A proline at the start of a helix sat at the centre of the modelled site on this target, a YgiT-type zinc finger domain-containing protein from Viridibacillus. All structures and binding outcomes here were predicted, not measured.

Target sequence: MICGKCDCEKKPALVVQNFKLNGGELHIQNIPSSLCDCDVWIAPSIRMELQRYATENSHLQGIHNISFEEI

Starting nanobody: QVQLVESGGGMVQPGGSLRLSCAASGFTIEDYDTSWVRRAPGKGPEWVSTIEADGGRKDYADSVKGRFTISRDNAKNTLYLQMNSLKPEDTALYYCAKHFEEQDLLTSYWGQGTQVTVSS

The two are predicted to dock like this:
Amino acid sequence: MICGKCDCEKKPALVVQNFKLNGGELHIQNIPSSLCDCDVWIAPSIRMELQRYATENSHLQGIHNISFEEI
Amino acid sequence: QVQLVESGGGMVQPGGSLRLSCAASGFTIEDYDTSWVRRAPGKGPEWVSTIEADGGRKDYADSVKGRFTISRDNAKNTLYLQMNSLKPEDTALYYCAKHFEEQDLLTSYWGQGTQVTVSS
Repeated sequence: MICGKCDCEKKPALVVQNFKLNGGELHIQNIPSSLCDCDVWIAPSIRMELQRYATENSHLQGIHNISFEEI
Repeated sequence: QVQLVESGGGMVQPGGSLRLSCAASGFTIEDYDTSWVRRAPGKGPEWVSTIEADGGRKDYADSVKGRFTISRDNAKNTLYLQMNSLKPEDTALYYCAKHFEEQDLLTSYWGQGTQVTVSS
């Protein structure tokens, strides 16, 4: 797993993405990723699922925390 | 406004080939990382391939390495996926995607997809 930008070894990691909603925030945790010193990579298929969930829940108010496995 | 329109899908026998196209408008395709993602019946989305903006580096899922080739034609603002040695497990709805970062969030746009069916 070699980074295309810096040729460093990418390592598996769990990361968080925080989505601003219409009056709230959605913090999706435990997202499968690959990290190196210069970049984070979240597979496009996972990004598709994150964005679907955030769109479906765009009306939520306040701060909501959820694990990727629960979306 | 950003649009991605996939085409080139169809029915093909195992061992066959297809080339998918993704016509982009509203942005310059070479300025962004772009990908193909597929969704098989009853399954979640699966990443297939990415071509990076910087340097045009290409990356592939293990399941398609050696069989699929991602490319782009910057003059036509179009992304391609050449699919060779197709297998029944390649049957899926194929989407192209544009990747970017907005307010520190990794974001993607995608089209409506093009269907590929591999069966005897």

Numbering ran sequentially along each chain, without an antibody scheme. That proline, target Pro44, initially touched binder Ser35, Val37, Trp47 and His99. One helical turn along, target Met48 met the framework residues Val37, Pro45, Tyr95 and Trp110. Each candidate carried one replacement in the binder and was compared with the best design so far.

## Candidate 1: Phe100 to Pro

Phe100, in the CDR3 loop, had no stable contact with the target. If it became proline, the binder was predicted to bind better. Pro100 rested against target Arg47 and the pose shifted, with binder Glu52 gaining a salt bridge to target Lys10 and binder Leu106 leaving target Ile42 and Arg47. Proline may have stiffened the loop in a useful shape. It was carried forward.

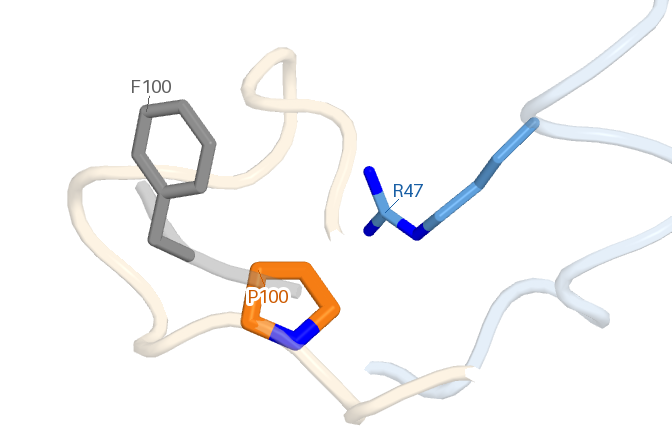
Phe100 to Pro beside target Arg47, with the old side chain gray, the new one orange and target residues blue. Here and below, any dashes link polar atoms that lie close in one sampled model; a bond that most other predictions lack is treated as absent in the text.

## Candidate 2: Asp54 to Ser

Asp54 in CDR2 only grazed target Gly4 and Lys5. In the serine mutant, predicted binding was roughly preserved. Ser54 touched Gly4 and hydrogen-bonded to its backbone, but losses elsewhere, including the salt bridge to target Lys10, perhaps offset this. Aspartate stayed.

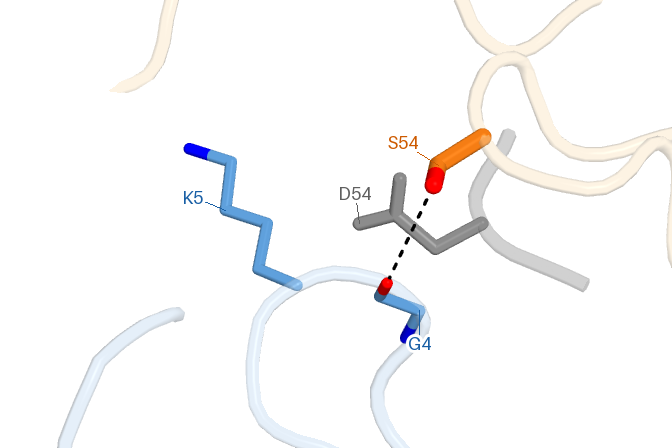
Asp54 to Ser, with target Gly4 and Lys5.

## Candidate 3: Glu102 to Phe

Glu102 in CDR3 lay near another negative charge, target Asp39. When phenylalanine replaced it, binding was expected to weaken. No reliable pose emerged, so contacts could not explain the result, and glutamate remained.

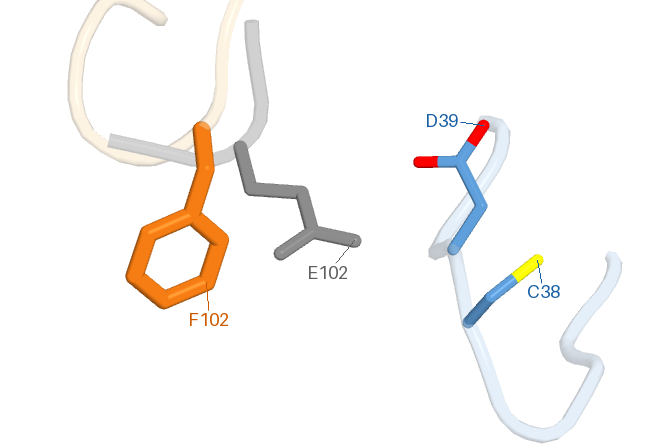
Glu102 to Phe, overlaid on the earlier pose near target Cys38 and Asp39.

## Candidate 4: His99 to Thr

His99 in CDR3 now hydrogen-bonded to target Asp39 and leaned on target Trp41. After replacement by threonine, modelled binding was much as before. Thr99 had no lasting contact, but a salt bridge from binder Arg57 to target Asp7 may have helped compensate. Threonine was not kept.

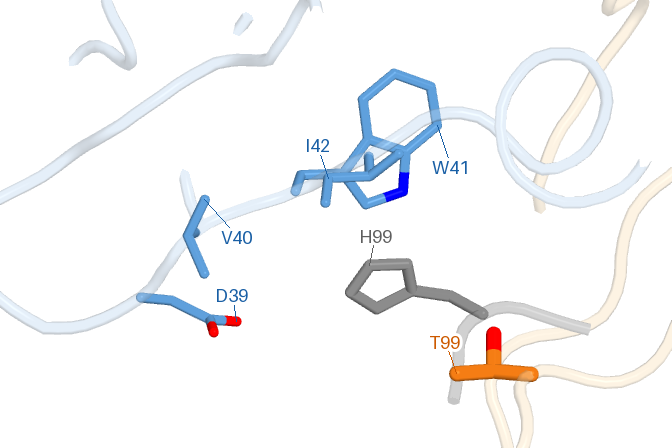
His99 to Thr, with target Asp39 and Trp41.

## Candidate 5: Glu102 to Ile

Glu102 still sat near target Asp39. If it became isoleucine, the binder was predicted to bind far worse, and it could not be placed with confidence. Both hydrophobic replacements fared poorly despite removing a like charge, so the retained glutamate perhaps suited a water-exposed part of the loop.

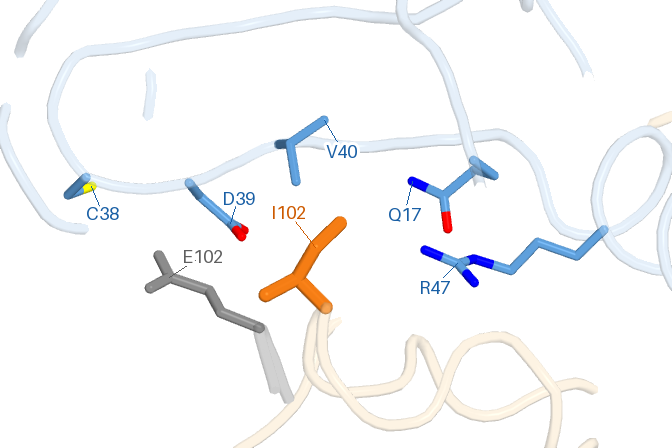
Glu102 to Ile, overlaid on the earlier pose near target Asp39, Val40 and Arg47.

## Candidate 6: Asp104 to Trp

Asp104 in CDR3 had no regular partner on the target. In the tryptophan mutant, predicted binding was diminished. The pose was too uncertain to supply a reason, and the replacement was dropped.

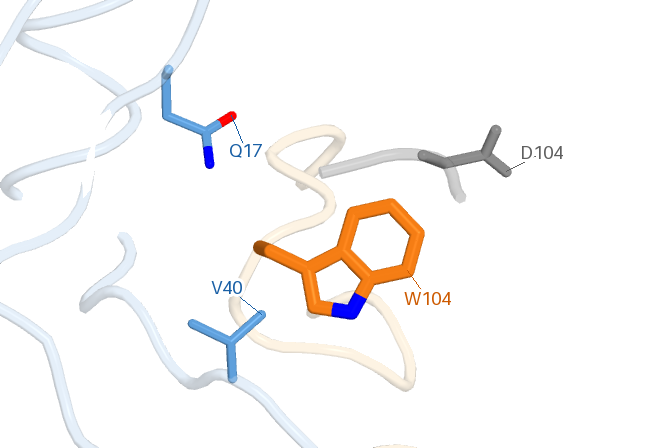
Asp104 to Trp, overlaid on the earlier pose near target Gln17 and Val40.

## Candidate 7: Ser108 to Ile

Ser108 in CDR3 hydrogen-bonded to target Gln51. When isoleucine replaced it, binding was expected to strengthen greatly. Ile108 nestled among target Pro44, Arg47, Met48 and Gln51, with a backbone hydrogen bond to the last. The pose shifted, and binder Trp47 gained contacts with target Met1, Ala43 and Ser45. Isoleucine probably covered a nonpolar patch of helix that small, polar serine could not. It was carried forward.

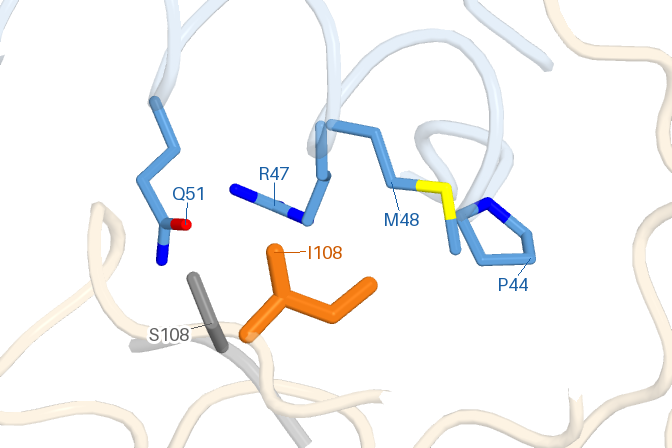
Ser108 to Ile, with target Pro44, Arg47, Met48 and Gln51.

## Candidate 8: His99 to Val

In the new pose, His99 touched target Pro44. After replacement by valine, modelled binding was looser. Val99 reached target Pro44 and Arg47, but binder Pro100 and Leu105 lost their hold on that arginine, apparently a poor trade. Valine was set aside.

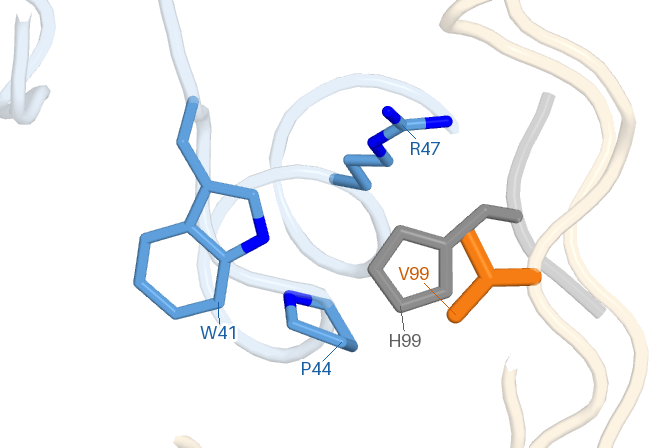
His99 to Val, with target Trp41, Pro44 and Arg47.

## Candidate 9: Ile108 to Gln

Ile108 lay against target Pro44, Arg47, Met48 and Gln51. If it became glutamine, the binder was predicted to bind far worse. Gln108 touched only Arg47, its polar amide probably a poor match for this patch. Isoleucine stayed.

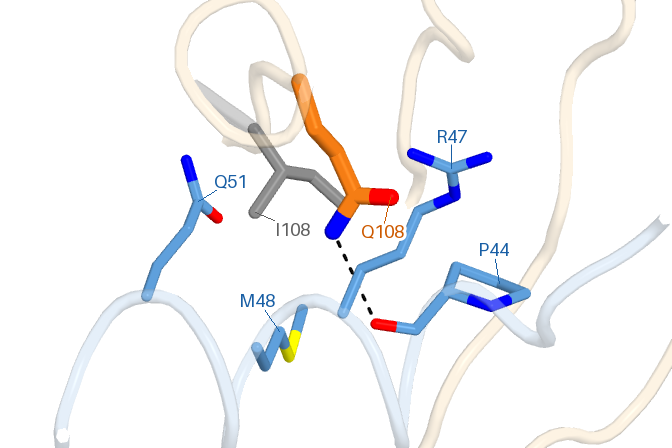
Ile108 to Gln, with target Pro44, Arg47, Met48 and Gln51.

## Candidate 10: Leu106 to Pro

Leu106 in CDR3 contacted target Phe19, Leu50 and Ala54, and made a backbone hydrogen bond to target Gln51. In the proline mutant, predicted binding was diminished. Only the Phe19 contact survived, plausibly because proline has less reach and no backbone NH. Leucine was retained.

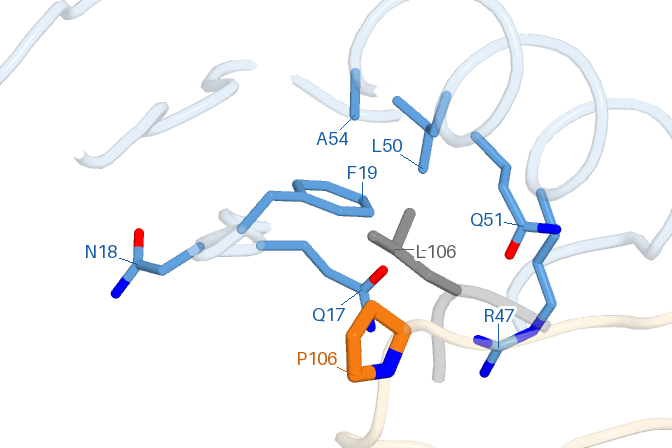
Leu106 to Pro, with target Phe19, Leu50, Gln51 and Ala54.

## Candidate 11: Ala97 to Leu

Ala97, at the base of CDR3, brushed target Pro44 and Met48. When leucine replaced it, binding was expected to weaken sharply. Leu97 pressed on both, but binder Leu106 lost its contact with target Leu50 and its bond to target Gln51. The added bulk may have wedged the surfaces apart. Alanine remained.

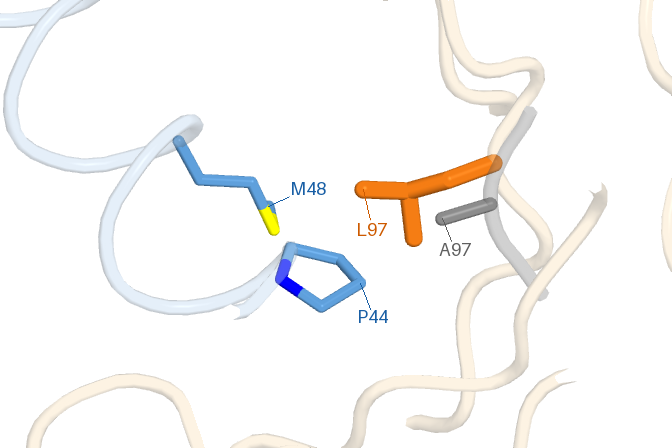
Ala97 to Leu, with target Pro44 and Met48.

## Candidate 12: Arg57 to Gln

Arg57 in CDR2 lay against target Ile2 and hydrogen-bonded to its backbone. After replacement by glutamine, modelled binding was about the same. Gln57 kept the hydrogen bond, suggesting that the charge was dispensable, but it was not adopted.

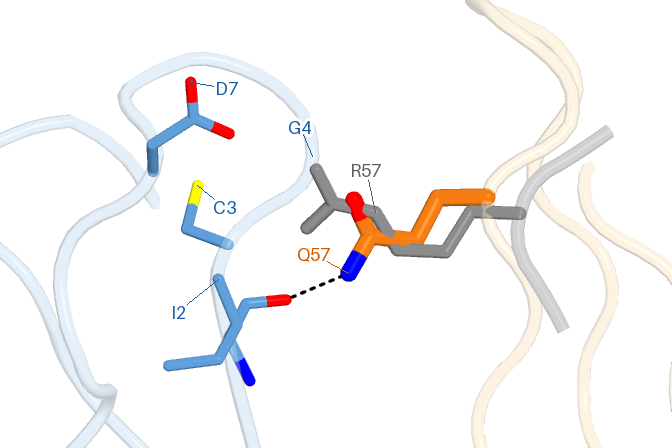
Arg57 to Gln, with target Ile2, Gly4 and Asp7.

## Candidate 13: His99 to Asp

His99 still rested on target Pro44. If it became aspartate, the binder was predicted to bind better. Asp99 only skimmed target Pro44 and Arg47, so direct contacts did not explain the gain. Its negative charge, which threonine and valine lacked, may have complemented that arginine, although no salt bridge appeared. It was carried forward.

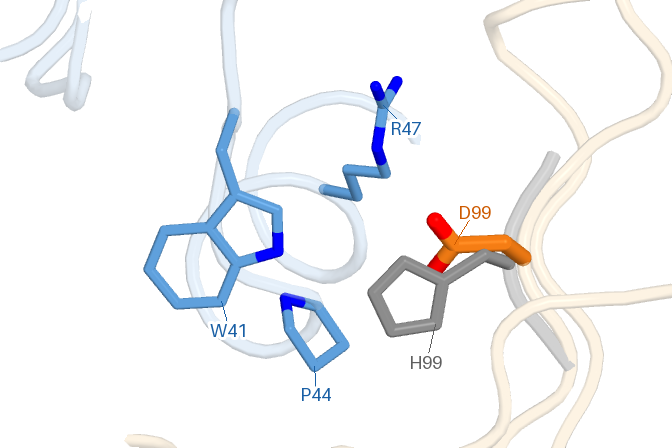
His99 to Asp, with target Trp41, Pro44 and Arg47.

## Candidate 14: Arg57 to Thr

Arg57 had kept its hold on target Ile2. In the threonine mutant, predicted binding was essentially preserved. Thr57 merely grazed target Gly4, so even the hydrogen bond seemed to matter little. Arginine stayed.

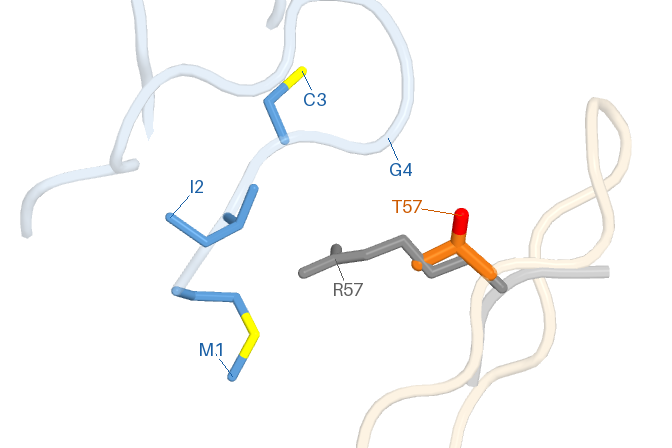
Arg57 to Thr, with target Ile2 and Gly4.

## Candidate 15: Asp59 to Phe

Asp59 in CDR2 touched target Met1. When phenylalanine replaced it, binding was expected to persist largely unchanged. Phe59 met the same residue, at a chain end perhaps too mobile to reward a hydrophobic partner. It was not kept.

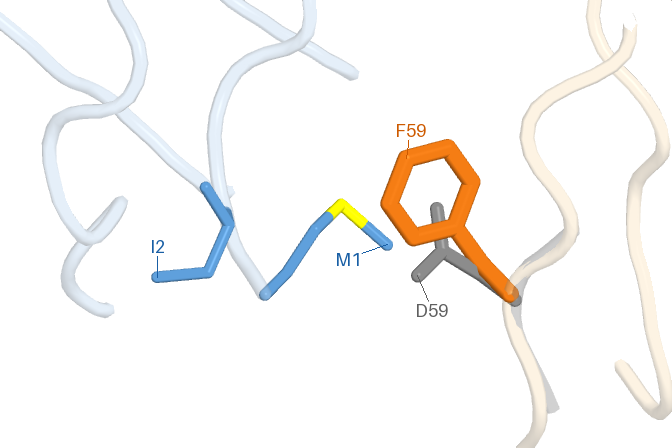
Asp59 to Phe, with target Met1 and Ile2.

## Candidate 16: Ser35 to Val

Ser35 in CDR1 sat against target Pro44. After replacement by valine, modelled binding was far looser, with no dependable pose. There may have been no room for a branched side chain, though no contacts could confirm this. Serine remained.

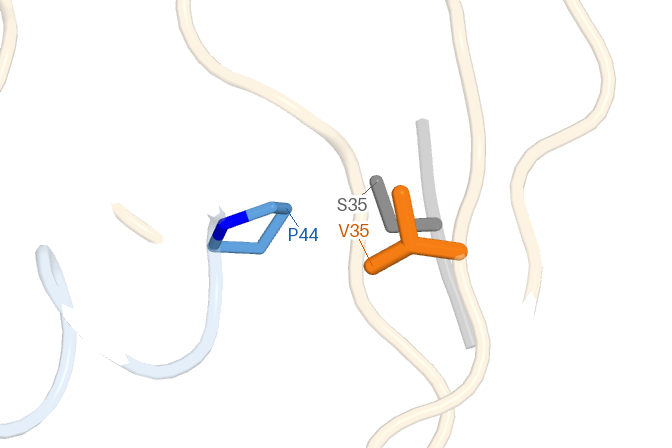
Ser35 to Val, overlaid on the earlier pose near target Pro44.

## Candidate 17: Ile108 to Leu

Ile108 contacted target Pro44, Arg47 and Met48, with a backbone hydrogen bond to target Gln51. If it became leucine, the binder was predicted to bind worse. Leu108 kept these contacts, but binder Pro100 left target Arg47, and binder Leu106 left target Leu50 and Ala54. The different branching probably displaced the loop. Isoleucine was retained.

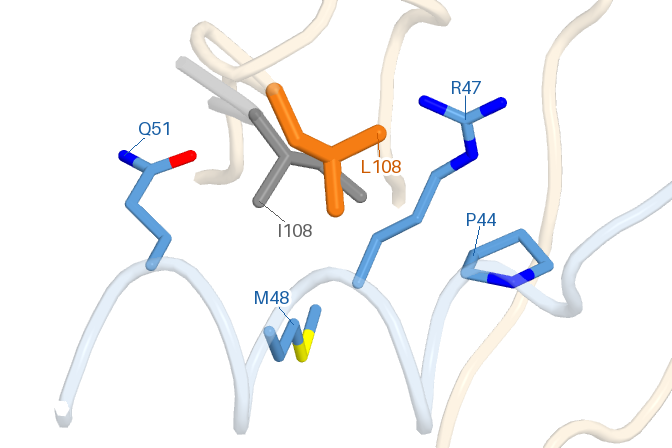
Ile108 to Leu, with target Pro44, Arg47, Met48 and Gln51.

## Candidate 18: Ile108 to Tyr

Ile108 occupied the same patch of target helix. In the tyrosine mutant, predicted binding was greatly diminished. Tyr108 touched target Arg47 and Gln51 but missed Pro44 and Met48, while binder Pro100, Leu105 and Leu106 all lost contacts. The ring was probably too large, and it was dropped.

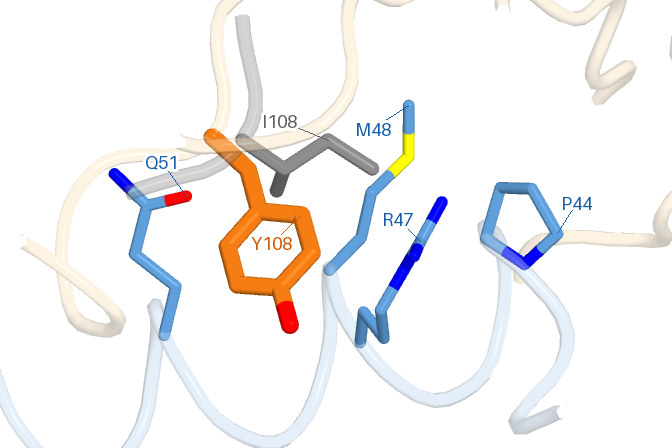
Ile108 to Tyr, with target Pro44, Arg47, Met48 and Gln51.

## What the predictions favored

The best design overall was candidate 13, combining Phe100 to Pro, Ser108 to Ile and His99 to Asp. It was predicted to bind far better than the start, with moderate confidence in its interface.

Final sequence: QVQLVESGGGMVQPGGSLRLSCAASGFTIEDYDTSWVRRAPGKGPEWVSTIEADGGRKDYADSVKGRFTISRDNAKNTLYLQMNSLKPEDTALYYCAKDPEEQDLLTIYWGQGTQVTVSS

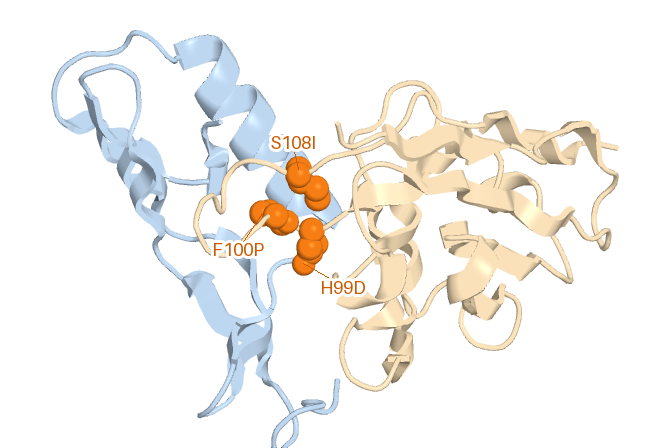
The whole final complex, with the target pale blue, the binder pale orange and side chains that differ from the start as orange spheres.

The predictions favored a close, mostly nonpolar fit along the target helix from Pro44 to Ala54. Binder Val37, Pro45, Trp47 and Trp110 supplied framework contacts, though none was varied. In CDR3, the preferred residues were isoleucine at 108 against the helix, leucine at 106 reaching target Phe19 and Leu50, and proline at 100 with aspartate at 99 near target Arg47. Binder positions 54, 57 and 59 tolerated the replacements tried, without benefit.

The predictions argued against extra bulk at binder positions 35 and 97, hydrophobic replacements for the acids at 102 and 104, valine at 99, proline at 106, and a polar, aromatic or differently branched side chain at 108.